Engineer: The target is an IrrE N-terminal-like domain-containing protein from Chloroflexota, possibly just one domain of it: MALHDKVLPEDRVVASELTEALRGALVQDTLPCAAAFRLAEERNLPPLAVGQAADALEIRLSACQLGLFGYPGHAKGWATVAERPVSPALKAALLAAAGENRRLTCSQLWELAAQWEVPRLQLGHVADQLGIKIEGCQLGAF

The starting binder is a nanobody, numbered sequentially rather than by an antibody scheme: QVQLQESGGGLVQAGGSLRLSCAASGSDVSDDPMGWYRQAPGKQREFVAISGVDDTLYAGSVKGRFTISRDNAKNTVYLQMNSLEPEDTAVYYCNVVDEERNYWGQGTQVTVSA

Predicted starting complex, target first:
């Protein structure tokens, strides 16, 4: 199933109103993850629809809230949390959540972050350190 | 190979307290994180609390009401549950996490009546 099949009204054609909204939300010519989610909420669209529209318009996504992409000059976005000691309790909770497969989706990590009252960026960092594969970007970037 | 046995569950009125115990056998777990999860009927298992080697983490829904503690001499972890609400009704499972796998107990039922 192709990424674009689910949400755009026709092959990669983006409605003029959504195009204008996306271009108005850019920061340094990219669309931050948080801004994409705000747009999705304001317009009652699935987050994936916003990500697919950005892709069709060749707009790069940035500032992944889990730290995985869109940080110019850095491979990942964890510079602000990388020097913190990693909590043994947080490591253990993530390993239990990921199970033997060592996989968690973007949306699962967001739910865990909310339930555990831990910043998303920190959780993405610890998951990466544990070798947990983070998959299923809600915007379709990974 | 670690075996976990939970105890201390039961029926309690809202506002009441219970203390759960989880005894580990087969291996010394004093250096392993130990925790509690719960599963209500029709729901997925959810995190409650975990005791790391030198820290703890609680789910937001139980913070301030539940306290996890350990007695390494007895190879046991405890969950003190205060101010219980009907929404706390679930089977509570003990967990030990090591590098290779998670170990789970059979669970103990906690029922909180209105």
């Amino acid at each position: 199933m192709a990424l674009h099949d689910k949400v755009l009204p026709e092959d990669r054609v983006v409605a003029s109103e959504l195009t204008e909204a996306l271009r108005g939300a850019l920061v340094q010519d990219t669309l931050p993850c948080a801004a994409a989610f705000r747009l999705a909420e304001e317009r009652n669209l699935p987050p994936l629809a916003v990500g697919q529209a950005a892709d069709a318009l060749e707009i790069r996504l940035s500032a992944c809230q889990l730290g995985l992409f869109g940080y110019p000059g850095h491979a990942k976005g964890w510079a602000t949390v990388a020097e913190r000691p990693v909590s043994p309790a947080l490591k253990a909770a993530l390993l239990a959540a990921a199970g033997e497969n060592r996989r968690l989706t973007c949306s699962q990590l967001w739910e865990l972050a909310a339930q555990w009252e831990v910043p998303r960026l920190q959780l993405g960092h610890v998951a990466d350190q544990l070798g947990i594969k983070i998959e299923g970007c809600q915007l379709g970037a990974f | 190979q670690v075996q976990l046995q939970e105890s201390g569950g039961g029926l309690v009125q809202a506002g009441g307290s219970l203390r759960l115990s989880c005894a580990a056998s087969g291996s010394d777990v004093s250096d392993d994180p130990m925790g509690w999860y719960r599963q209500a009927p029709g729901k997925q298992r959810e995190f409650v609390a975990i005791s790391g080697v030198d820290d703890t983490l609680y789910a937001g829904s139980v913070k301030g009401r539940f306290t996890i503690s350990r007695d390494n001499a007895k190879n046991t972890v405890y969950l003190q549950m205060n101010s219980l609400e009907p929404e706390d009704t679930a089977v509570y499972y003990c967990n030990v996490v090591d590098e290779e796998r998670n170990y789970w107990g059979q669970g103990t039922q906690v029922t909180v009546s209105a």

Where does it sit?

Analyst: On a helical patch that includes the target's P88, A89, L90, A92, A93, A96 and W116, bordered by loop residues such as S87 and E117. The binder meets it with CDR loops and framework alike. Every complex here is a model, so each binding outcome is a prediction rather than a measurement.

Engineer: What does the first trial, D54->N, L57->P and N95->R, do?

Analyst: In CDR2, D54 grazes the target's P88, and L57 nestles against its A89, L90 and W116. N95, in CDR3, brushes target A96. The trio is predicted to diminish binding sharply, leaving no reliable pose. Proline may remove hydrophobic contact and distort the backbone, though the other mutations could contribute.

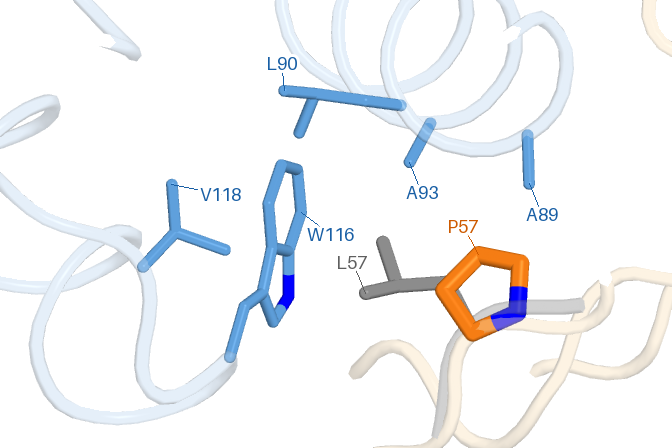
L57->P overlaid on the earlier pose near target A89, L90 and W116, with the old side chain gray, the new orange and target residues blue. Each close-up shows one of several predicted models, with close polar atoms joined by dashes; the text follows the consensus of the predictions, so the two can differ.

Engineer: Next come P33->V, N95->V and E99->L.

Analyst: P33, in CDR1, rests on target A92. In CDR3, N95 skims target A96, and E99's backbone hydrogen-bonds to target R102. Predicted binding is greatly diminished, and the model finds no convincing placement. Leucine could still make a backbone bond, so the contacts offer no clear cause.

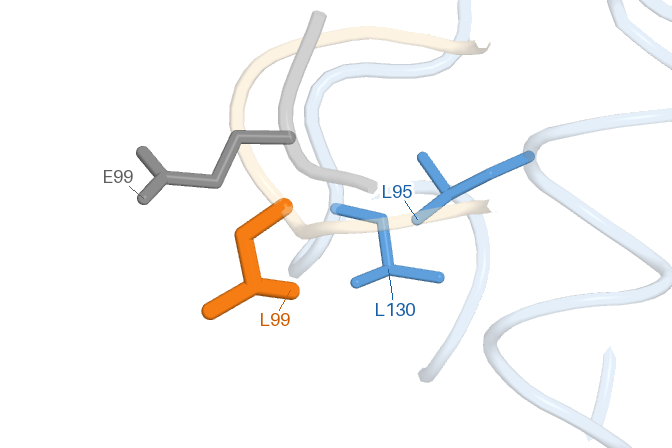
E99->L with target L95 and L130.

Engineer: How about G52->N, D54->N and A59->K?

Analyst: All are lightly engaged CDR2 positions: G52 by the target's P88 and A89, D54 by its P88, A59 by its Q115. Together they are predicted to diminish binding severely, with no dependable pose. Added bulk or lost negative charge might be responsible. D54->N also appears in the first trial, but neither isolates it.

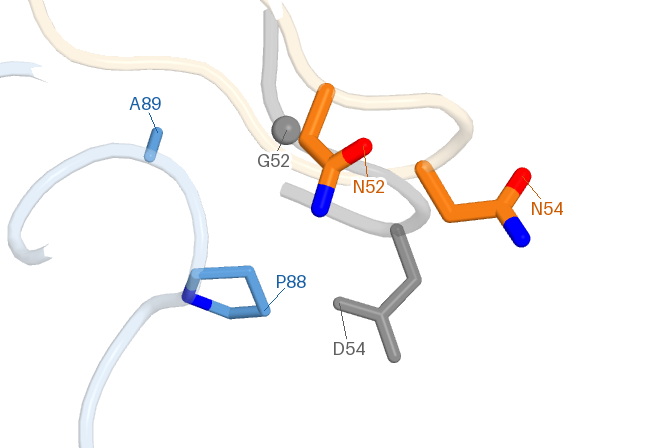
G52->N and D54->N beside target P88 and A89.

Engineer: And P33->A with T56->A?

Analyst: P33 lies against target A92, while T56, in CDR2, only grazes target A89. This pair is predicted to boost binding, and it becomes the working design. Both alanines touch those same partners faintly, and the binder's V53 now packs against target P88. Smaller side chains may let CDR2 settle closer, though neither mutation can take the credit alone.

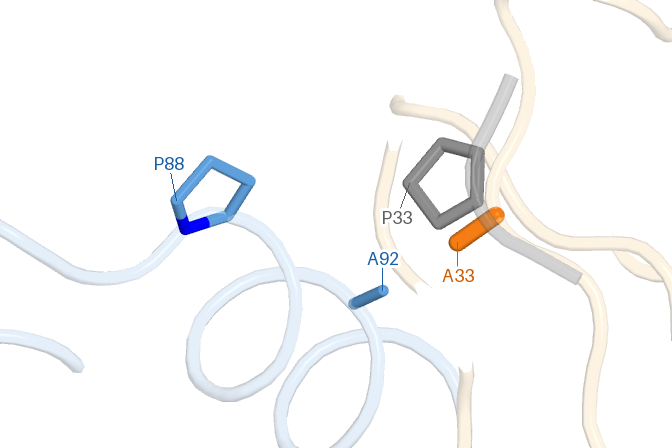
P33->A near target P88 and A92.

Engineer: What happens with I50->T and V53->G?

Analyst: In CDR2, I50 covers the target's A89, A92 and A93, and V53 leans on its P88. The mutations are predicted to diminish binding greatly. T50 keeps only A89, and G53 hardly reaches P88. The binder's L57 gains packing on A89, but its D55 stops packing on P88 and A89. Alanines expose little more than a methyl group, so this patch probably needs the binder to supply the hydrophobic bulk.

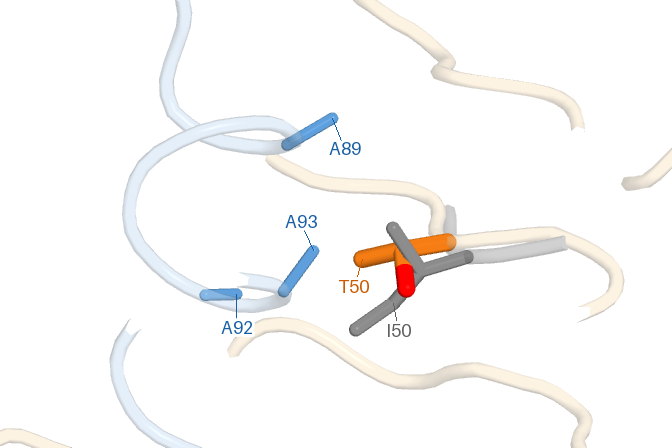
I50->T facing target A89, A92 and A93.

Engineer: Then G52->S, D54->E and D98->F?

Analyst: G52 brushes the target's P88 and A89, D54 its P88, and D98, in CDR3, its L95. The prediction is a boost in binding, so all three join the working design. S52 and E54 both pack against P88, plausibly because slightly longer side chains reach its ring. F98 has no lasting target contact.

Elsewhere, binder R101 gains a salt bridge to target E100, binder N102 hydrogen-bonds to the backbone of target A96, and binder L57 packs on target A89. The binder gives up V53's packing on P88, V97's on A92 and E99's bond to target R102. With this much rearranged, the gain belongs to the set.

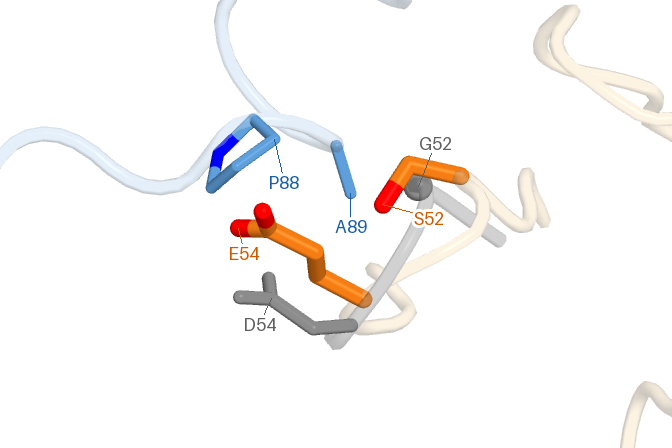
G52->S and D54->E beside target P88 and A89.

Engineer: What about D31->G alone?

Analyst: D31, in CDR1, makes no persistent contact with the target. Predicted binding is essentially unchanged, and the working design keeps aspartate. Glycine makes no steady contact either, so this side chain probably contributes little.

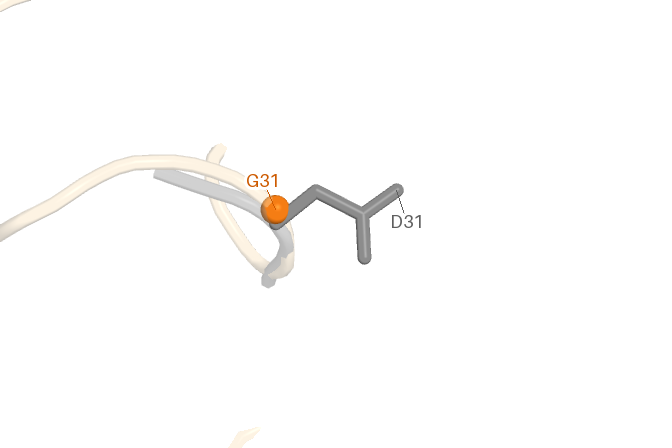
D31->G, with no target residue close enough to draw.

Engineer: And N95->L by itself?

Analyst: N95 sits in CDR3, just within reach of target A96. Leucine is predicted to boost binding and is carried forward. Its contact with A96 is equally faint, so the contacts don't explain the gain. A nonpolar side chain may be easier to bury beside alanine, although the earlier valine variant, with its other mutations, suggests that hydrophobicity is no guarantee.

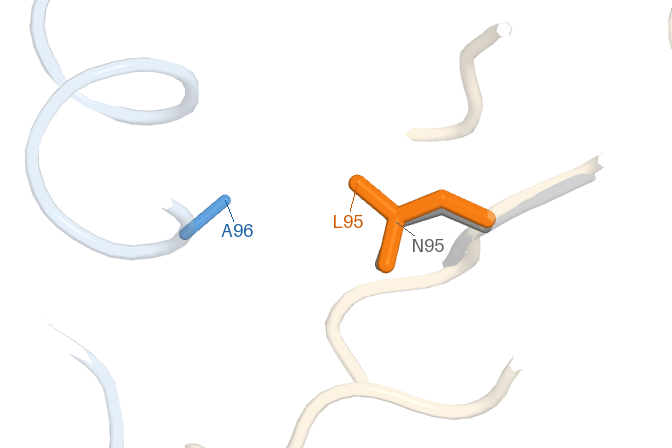
N95->L near target A96.

Engineer: Now I50->L, S52->G and D55->E.

Analyst: I50 spans the target's three alanines, and S52 meets its P88. D55, also in CDR2, hydrogen-bonds to target S87 and the backbone of A89 while packing on P88 and A89. Binding is predicted to diminish steeply, and no trustworthy pose emerges. Aspartate seems well placed to cap the start of the target helix, where backbone NH groups lack partners, and glutamate may overshoot. Leucine's different branching could also matter.

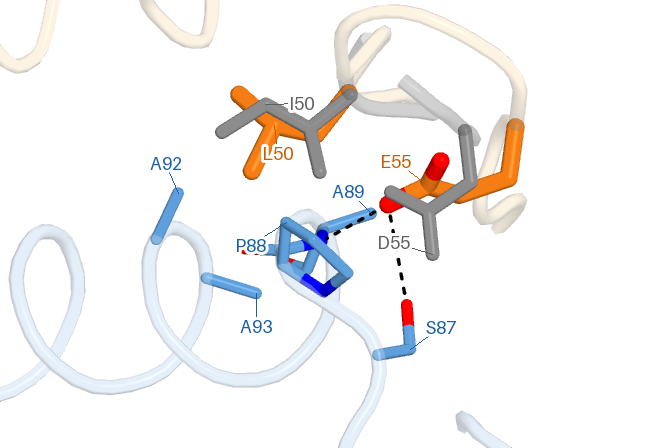
D55->E and I50->L with target S87, P88, A89, A92 and A93.

Engineer: What does L57->R do on its own?

Analyst: L57 fills the space by the target's A89, L90 and W116. Arginine is predicted to diminish binding drastically, leaving the binder without a settled position. This mutation is isolated, so the position itself matters. A long, charged side chain is probably costly to bury where compact, nonpolar leucine fits.

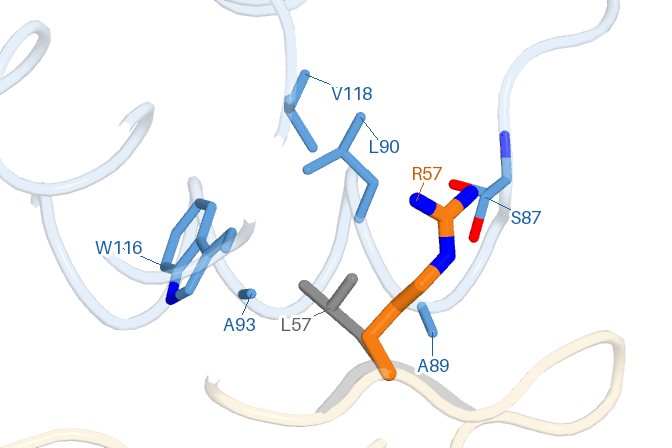
L57->R overlaid on the earlier pose near target A89, L90, A93 and W116.

Engineer: How do A56->T, L95->N and F98->S fare?

Analyst: The binder's A56 grazes target A89, its L95 grazes target A96, and its F98 has no steady partner. The combination is predicted to diminish binding, so the working design stands. The replacements make much the same contacts. Elsewhere, binder Y37 gains packing on target A96, and V97 on target A92 and L95, while D55 loses packing on P88, L57 on A89, and R101 on target E100. Undoing the favorable leucine at 95 plausibly explains part of the drop.

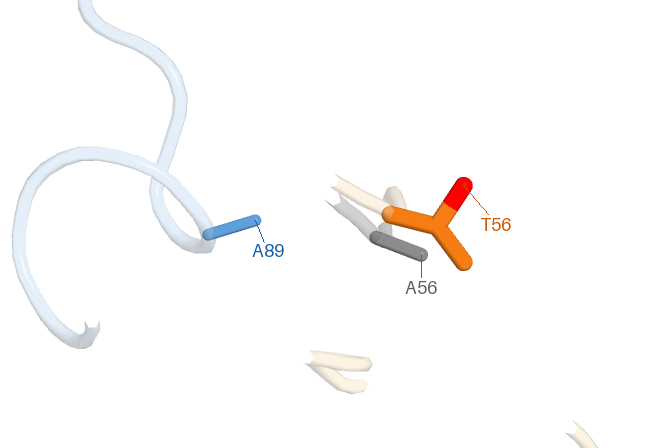
A56->T beside target A89.

Engineer: What of S52->M, D55->R and E100->H?

Analyst: S52 touches target P88, D55 bonds to target S87 and A89, and the binder's E100, in CDR3, forms a salt bridge with target R102. Predicted binding is heavily diminished, with no credible pose. Arginine cannot accept aspartate's hydrogen bonds, histidine lacks the charge for that bridge, and methionine may crowd P88. Any of these could be responsible.

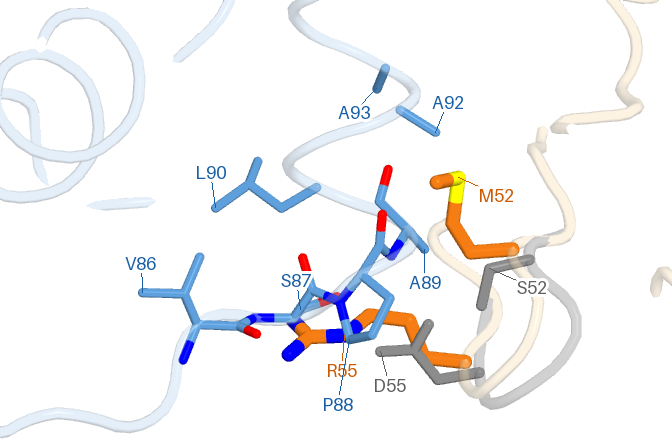
D55->R and S52->M overlaid on the earlier pose near target S87, P88 and A89.

Engineer: And I50->T paired with D55->E?

Analyst: I50 lies across the target's A89, A92 and A93, and D55 holds its S87 and A89 backbone. The pair is predicted to diminish binding markedly, and the pose becomes uncertain. Threonine covers less of the alanine patch in its earlier trial, and glutamate keeps the charge but changes the reach. Both are suspects, since neither appears alone.

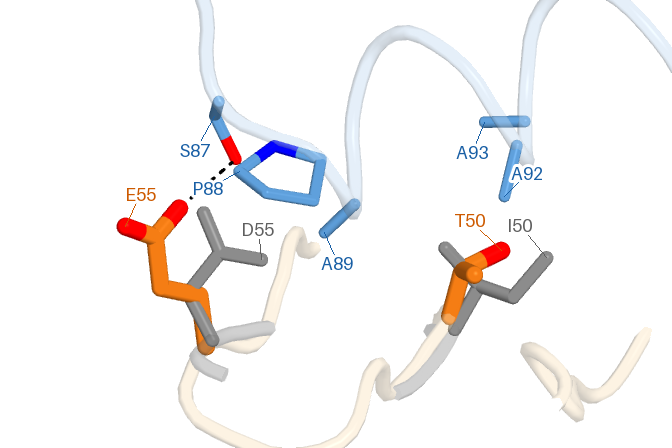
D55->E and I50->T with target S87, P88, A89, A92 and A93.

Engineer: How about I50->Y and R101->S?

Analyst: I50 covers those same alanines, while R101, in CDR3, packs against target E100 and forms a salt bridge with it. These are predicted to diminish binding by a wide margin, with no firm placement. Tyrosine may be too large for the space, and serine cannot supply the charge pair.

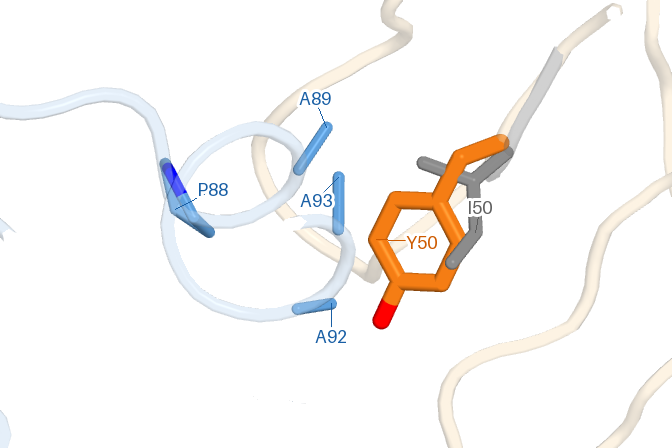
I50->Y overlaid on the earlier pose near target P88, A89, A92 and A93.

Engineer: What follows from A56->Q and L57->V?

Analyst: A56 skims target A89, and L57 contacts the target's A89, L90 and W116. The predictions show binding greatly diminished and no well-defined pose. Valine is nonpolar but shorter, so it may fail to fill leucine's space, though glutamine could also interfere.

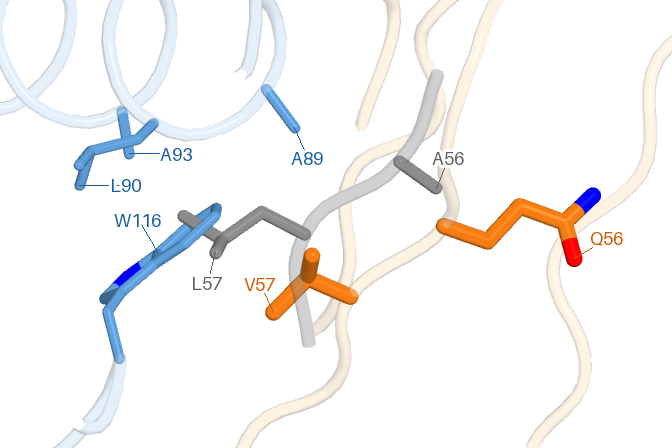
L57->V and A56->Q with target A89, L90, A93 and W116.

Engineer: Which design is best overall?

Analyst: The one carrying P33->A, G52->S, D54->E, T56->A, N95->L and D98->F. It is predicted to boost binding greatly over the start, with a confidently modeled interface. Its sequence is: QVQLQESGGGLVQAGGSLRLSCAASGSDVSDDAMGWYRQAPGKQREFVAISSVEDALYAGSVKGRFTISRDNAKNTVYLQMNSLEPEDTAVYYCLVVFEERNYWGQGTQVTVSA

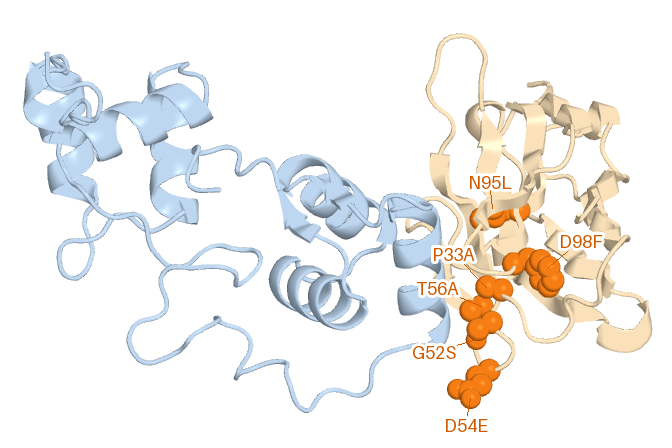
The final complex, with the target pale blue, the binder pale orange and side chains that differ from the start as orange spheres.

Engineer: So what does this target want from a binder?

Analyst: The predictions favor nonpolar side chains of well-matched shape in the center: binder I50 over the target's alanines, L57 against its L90 and W116, and framework F47 against its A93 and W116. They favor a short, acidic D55 at the helix start, with S52 and E54 against target P88. Leucine is preferred to asparagine at binder position 95.

Around the edge, binder E100 pairs with target R102, R101 with target E100, and K63 with target E117. Binder G60 bonds backbone to backbone with target Q115, and binder V97 and N102 hold target A96. These contacts are modeled, but their individual worth is untested.

Avoid arginine at 57 above all, and be wary of even conservative swaps at 50, 55 and 57. Every variant altering one of them is predicted to diminish binding greatly, although most carry other mutations too. The predicted gains come instead from lightly engaged or neighboring positions, with those three left intact.